An arginine on a loop, beside a patch of leucine and valine side chains, marks this site on the flagellar protein FlgN from an Armatimonadota bacterium. The binder is a 65-residue miniprotein. All structures and binding outcomes here are computed, and none has been measured.

Target sequence: MDAIEPMVANLERQHALYADLDRLLQEQCDALMRRDVVALEAINERQATLAESLNTLESERQGLLGALPSPVRHLSDLVALSGDSPARERVEALCDTFPRLVESVTRLTRLNRVLAADANASATHLLELLGIGEATDYSPHTRPAARRGPCLRLDVTA

Starting binder: MDLKDKSFKEILEIVDELSKDLPEEVRQDVKFLLYAIQIAGEPYRFELGEEQRKIFAKIIEFVSS

The predicted pose of the binder on its target:
Amino acid sequence: MDAIEPMVANLERQHALYADLDRLLQEQCDALMRRDVVALEAINERQATLAESLNTLESERQGLLGALPSPVRHLSDLVALSGDSPARERVEALCDTFPRLVESVTRLTRLNRVLAADANASATHLLELLGIGEATDYSPHTRPAARRGPCLRLDVTA
Amino acid sequence: MDLKDKSFKEILEIVDELSKDLPEEVRQDVKFLLYAIQIAGEPYRFELGEEQRKIFAKIIEFVSS
């Protein structure tokens, strides 16, 4: 079943980049809590590079679907197509790990958006000062009134 | 100044210039704010987040279903 090899290789590359993104999102969470601008800047540059690579790989994956012997809509469909081929174990490994990795990336992305929104609410006064043309003073009252520990628990009801 | 049509990198450069005479502590807080706005994805909607959502939606559907 060599017909699936390009698809499996593509998914392995995407999986590796999603693992990198997951680690980067954990670093972003820590940087937001510490207000570490240097770290946030480095994380932003790395995220942009990852996004470009993932976009390229996803476009490639979409193009590979037509070469498969049958329609594939889900990762588990590749298990059926793998048969006894050398790729079988690789597909099974992807099925075992990739869904949880994507779930983690999704959860961390949502968590970091919440942390950032809390910080954003306190900092609108700084933007107004720059936009009004009077950006000479910083007041502690423009910082978040309260922060909650972002690592406690993310509510996933939405 | 209207920031709606600018990339996040361009916004950083503009804000660096506007804030160059401010104390370093204030400049760092302004920079932190810009990154927080970008990460939150609203209310100012910096461009980067929309393309990432499109990428994530397709692969999430593929691996999660």

Each round mutates the template, the best design so far, and is compared with it. Mutations always refer to the binder.

Round 1. Binder I39, in helix 2, rests against target Q28, L32, N112 and A116. In and just beyond helix 3, K58 grazes the target and S65 makes no steady contact. What do I39Y, K58R and S65T do?

Result: Predicted affinity falls sharply, and no reliable pose emerges. Tyrosine may be too large for the isoleucine's niche, though the other mutations could contribute.

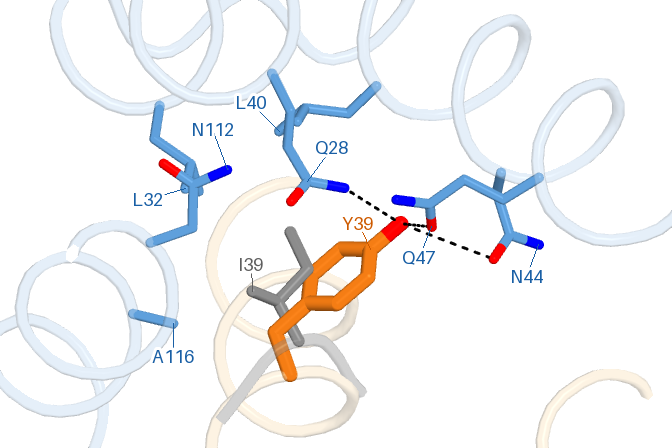
I39Y near target Q28, L32, N112 and A116, with the old side chain gray, the new one orange and target residues blue. Here and below, any dashes link polar atoms that lie close in one sampled model; some don't hold up in repeat predictions, and the text doesn't count them.

Round 2. In binder helix 2, L33 touches target A123, while Y35 lies across target L40, E41 and N44. How do L33F and Y35T fare?

Result: The calculation disfavors the pair and cannot place the binder with confidence. Threonine probably covers less surface than the tyrosine ring, and phenylalanine may crowd its neighbors.

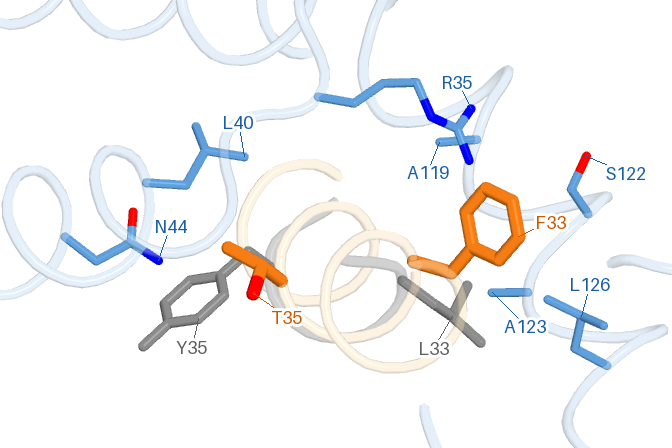
L33F and Y35T near target L40, N44 and A123.

Round 3. Binder loop residue L22 brushes target L130, and D29 in helix 2 forms a salt bridge with target R35. What follows from L22K and D29E?

Result: This design is expected to be a stronger binder and becomes the template. E29 keeps the bridge, K22 has no steady partner, and binder F46 gains target A51. The pose shifts, with helix 3 now near target I132 and T136. Glutamate's longer reach may suit this arrangement, but neither mutation is tested alone.

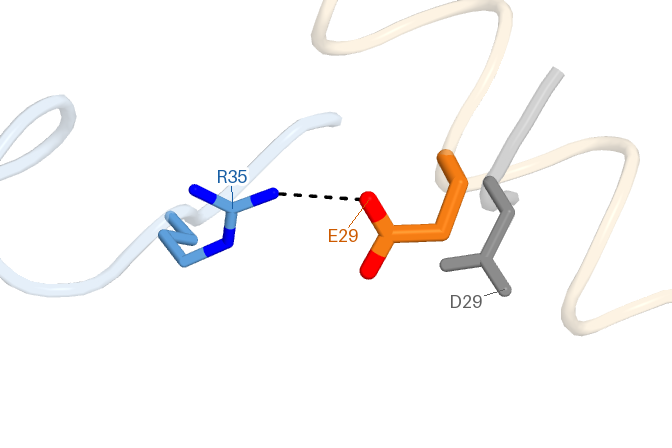
D29E with target R35, the old binder overlaid on the new pose.

Round 4. Binder A40 in helix 2 meets target A116, A117 and Y138. E42 in the following loop skims target R113, and I55 in helix 3 touches target T136. What about A40M, E42D and I55L?

Result: Predicted affinity rises, and all three are carried forward. M40 adds target N120, while L55 and binder E51 reach target Y138. The added packing plausibly outweighs losing the backbone hydrogen bond from position 40 to Y138 and binder K58's packing with target I132. D42 makes no lasting contact.

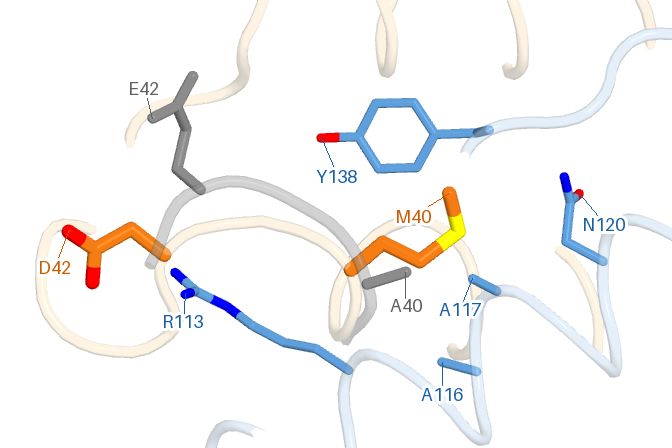
A40M and E42D near target R113, A116, N120 and Y138.

Round 5. Binder M40 spans target A116, A117, N120 and Y138, loop residue Y44 touches target L21 and P150, and K58 hydrogen-bonds to target T136 and the E134 backbone. How do M40N, Y44F and K58D compare?

Result: The calculation strongly disfavors them. The pose moves, and N40 hydrogen-bonds to target R113 but leaves N120 and Y138. F44 loses P150, and D58 loses the lysine's bonds. Reduced packing is a likely cause.

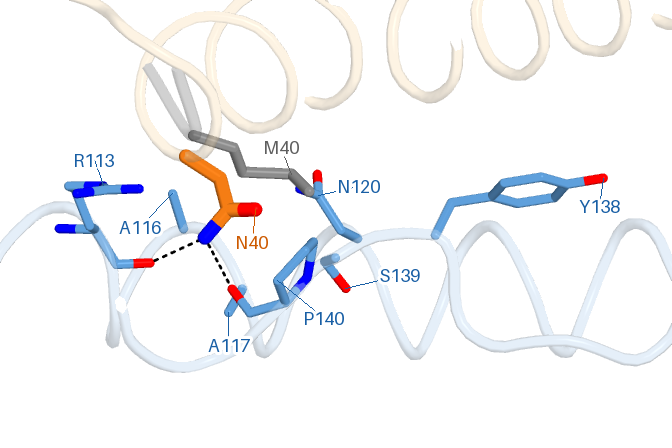
M40N near target R113, A116, A117, N120 and Y138.

Round 6. Binder G41 ends helix 2 with a backbone hydrogen bond to target R113, and F62 in helix 3 leans on target L127 and I132. What is the effect of G41I and F62W?

Result: A much weaker binder is expected. W62 adds target L130, but I41 loses the hydrogen bond. A branched side chain may disturb a backbone turn that glycine makes easily, although tryptophan's bulk could also matter.

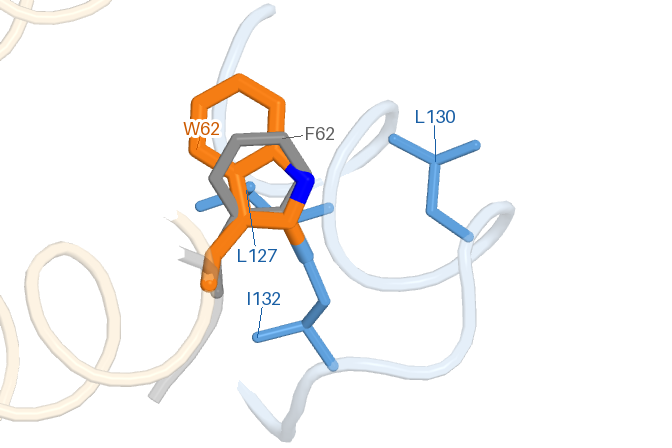
F62W beside target L127, L130 and I132.

Round 7. Binder Y35 covers target L40, E41 and N44, A36 beside it faces target A116, and E51 in helix 3 touches target Y138. What happens with Y35V, A36L and E51T?

Result: Predicted affinity drops steeply. V35 retains only L40, L36 adds target A119, and T51 keeps Y138. Despite a new salt bridge from binder K31 to target E41, losing the ring or crowding position 36 probably costs more.

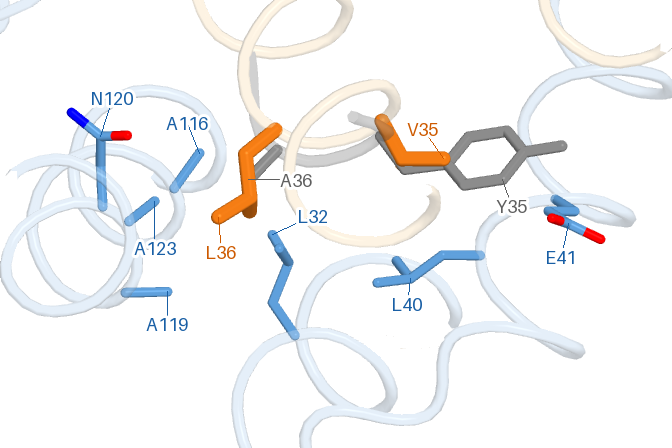
Y35V and A36L near target L40, E41, A116 and A119.

Round 8. In helix 2, binder Q28 and I37 only graze target V37 and N120, respectively. What comes of Q28L and I37V?

Result: The calculation sees little difference, so the template stays. L28 remains marginal, the new valine has no steady contact, and binder M40 loses target Y138. Both mutated positions seem peripheral.

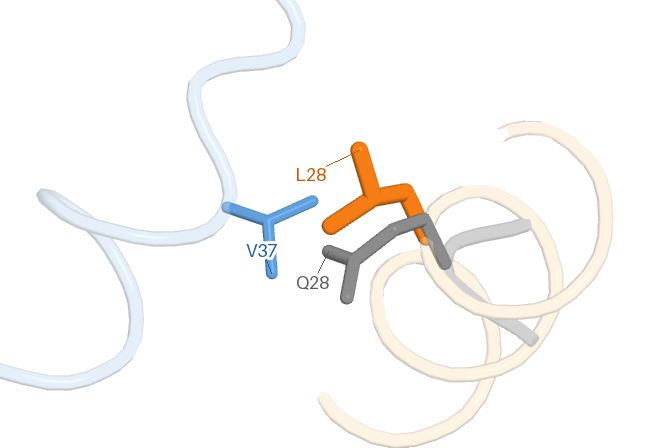
Q28L beside target V37.

Round 9. Binder A36 sits against target A116, and K58 hydrogen-bonds to target E134 and T136. Where do A36T and K58L lead?

Result: Predicted affinity holds about level, and the template stands. T36 keeps A116 and hydrogen-bonds to target N120, while L58 gives up the lysine's bonds. The effects may cancel, or both may be small.

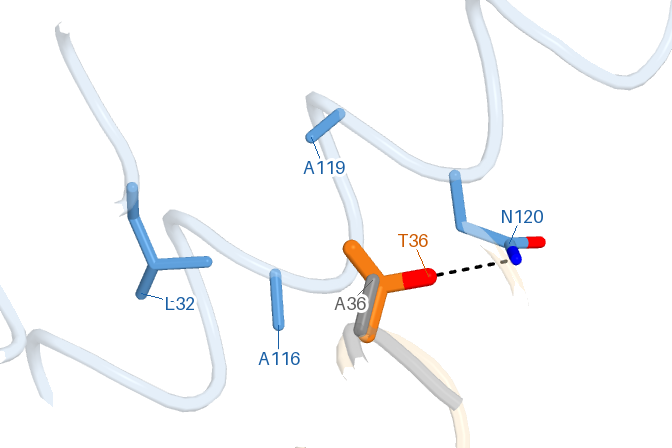
A36T near target A116 and N120.

Round 10. Binder F8 in helix 1 brushes target N44. F32 in helix 2 nestles among target L32, R35, V37, L40 and A119, and F62 touches target L127 and I132. How do F8L, F32M and F62Y perform?

Result: They are disfavored by the calculation. M32 trades target L32 for A123, Y62 trades L127 for G133, and L8 has no steady partner. Flexible methionine may fill the hydrophobic patch less well than a ring, and F8L might loosen the binder's own fold.

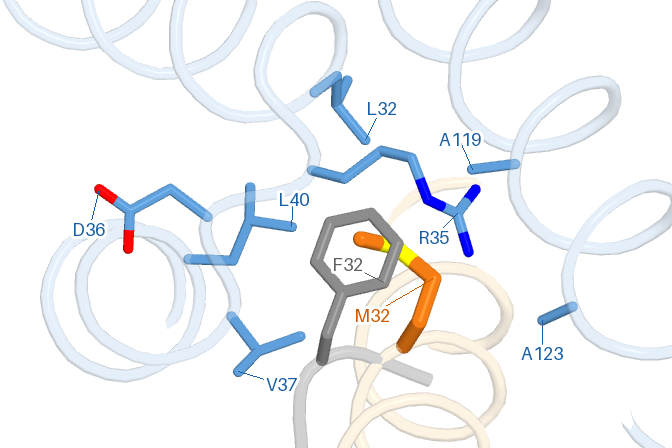
F32M among target L32, R35, V37, L40, A119 and A123.

Round 11. In the loop after helix 2, binder Y44 touches target L21 and P150, while G49 has no steady contact. What do Y44M and G49S bring?

Result: The calculation favors the pair, which enters the template. M44 leaves L21 and lies against target A51, L54, P150 and C151, while S49 stays off the interface. A flexible nonpolar chain may fit this hollow better, though serine could act through the loop's shape.

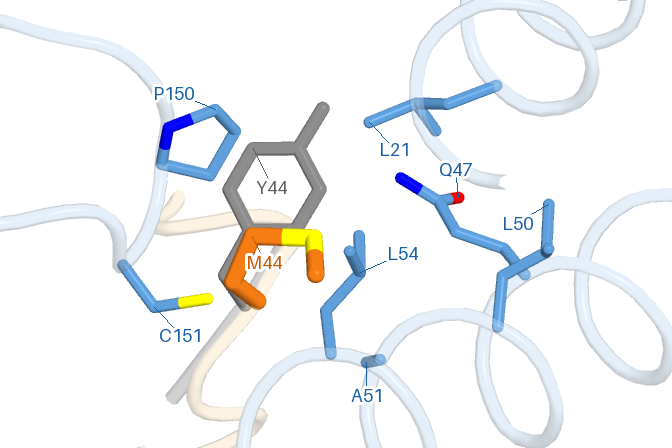
Y44M near target L21, A51, L54, P150 and C151.

Round 12. Binder A36 faces target A116, and I37 skims target N120. What is the outcome of A36F and I37R?

Result: Predicted affinity falls a long way, and the binder adopts a different pose. F36 touches target L32, A116, A119 and N120, and R37 hydrogen-bonds to target T124. Despite these contacts, the ring may be too bulky to leave helix 2 seated as before.

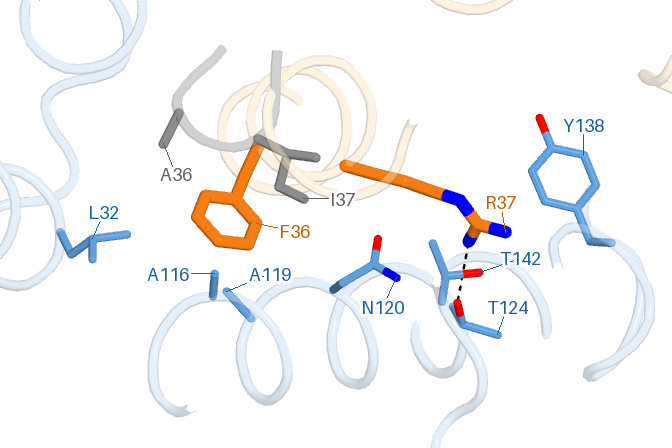
A36F and I37R near target A116, N120 and T124, the old binder overlaid on the new pose.

Round 13. Binder loop residue F46 grazes target A48, and E51 touches target Y138. How does the design respond to F46Y and E51D?

Result: It is expected to bind about as well, leaving the template in place. Y46 only brushes target E52 and N55, and D51 keeps Y138. These conservative swaps apparently disturb little.

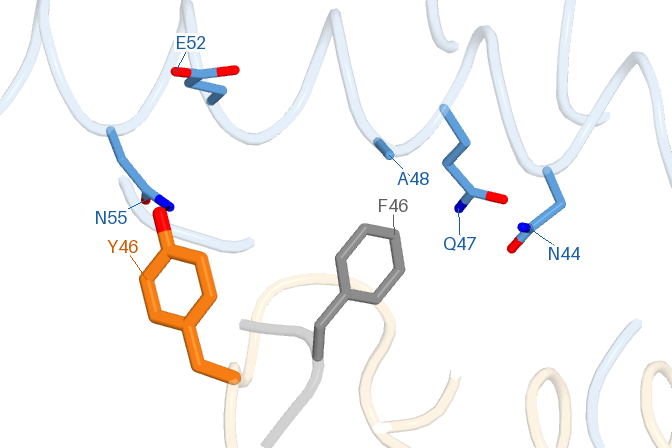
F46Y near target A48, E52 and N55.

Round 14. Binder R45 has no steady contact, F46 skims target A48, and F62 rests on target L127 and I132. What do R45S, F46G and F62A produce?

Result: A stronger binder is expected, and all three join the template. S45 and G46 make no steady contact, and A62 keeps only I132. Binder M44 gains target L21 and Q47 but loses L54, and binder P43 loses target T109. A more pliable loop may seat the methionine better, though the contacts do not clearly explain the gain.

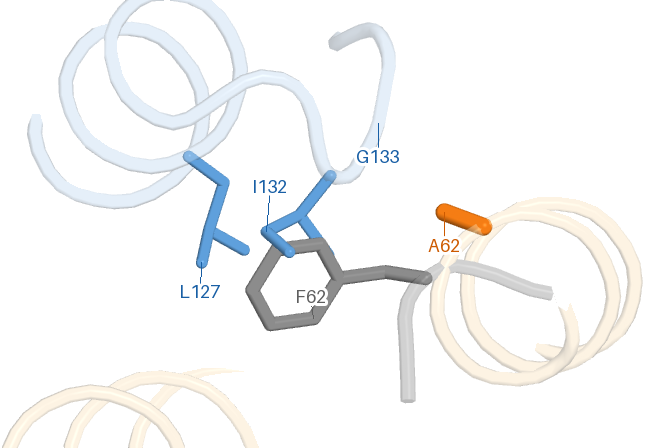
F62A near target L127, I132 and G133.

Round 15. In helix 2, binder V26 touches target I132, while E29 pairs with target R35 and rests on L126. What do V26L and E29Q change?

Result: Predicted affinity hardly moves, and the template is retained. L26 keeps I132, and Q29 keeps L126 without the salt bridge. The charge therefore looks dispensable, unless leucine compensates.

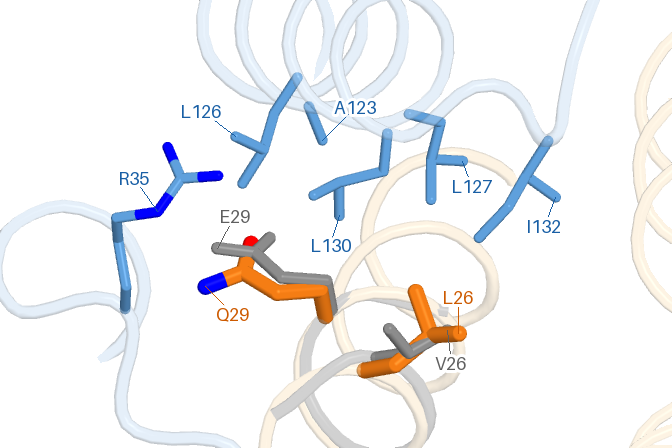
E29Q and V26L near target R35, L126 and I132.

Round 16. Binder V26 meets target I132, and L33 lies on target N120 and A123. How do V26I and L33A turn out?

Result: The calculation has no clear preference, so neither is kept. I26 adds target L130, perhaps offsetting A33's much lighter touch on N120 and A123.

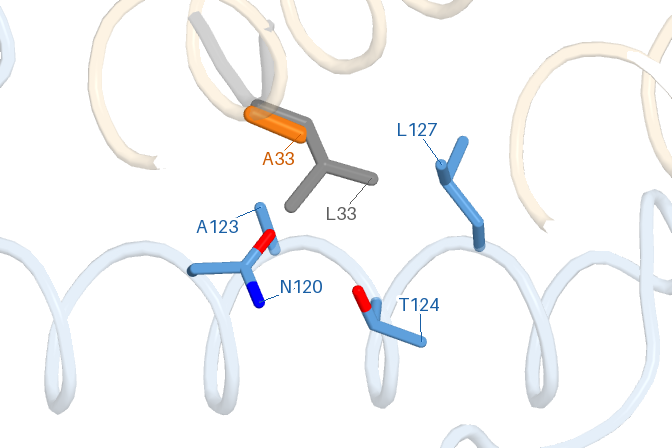
L33A near target N120 and A123.

Round 17. In helix 3, binder L55 touches target T136, and A62 touches target I132. What follows from L55Q and A62Y?

Result: Predicted affinity is essentially unchanged, and the template remains. Q55 merely brushes target N120, while Y62 keeps I132. This edge seems to tolerate varied side chains.

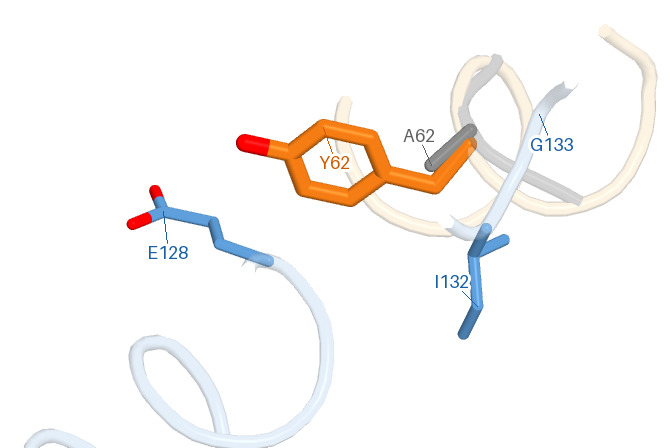
A62Y near target E128, I132 and G133.

The best design overall comes from round 14 and carries L22K, D29E, A40M, E42D, Y44M, R45S, F46G, G49S, I55L and F62A. It has a confidently modelled interface and is expected to be a much stronger binder than the start.

Final binder: MDLKDKSFKEILEIVDELSKDKPEEVRQEVKFLLYAIQIMGDPMSGELSEEQRKLFAKIIEAVSS

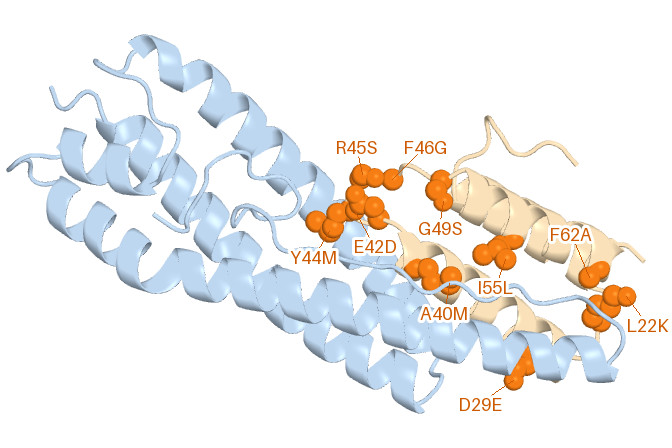
The final complex, with the target pale blue, the binder pale orange and side chains that differ from the start as orange spheres.

The predictions favor an interface carried by binder helix 2 and the following loop, although every round combines mutations, so individual preferences are inferred. They favor aromatic F32 on target V37, L40 and A119, aromatic Y35 across target L40, E41 and N44, and compact, nonpolar I39 near target L32 and A116. Flexible methionines suit position 40, against target A116, A117, N120 and Y138, and position 44, against target L21, Q47, A51 and P150. Position 36 seems to need a small side chain such as alanine or threonine, and glycine at 41 preserves the backbone hydrogen bond to target R113.

Binder positions 26, 29, 55 and 62 allow more freedom, and even the salt bridge to target R35 appears optional. The changes to avoid, on these predictions, are added bulk at 36, 39 or 41, loss of the rings at 32 and 35, and a short polar residue at 40.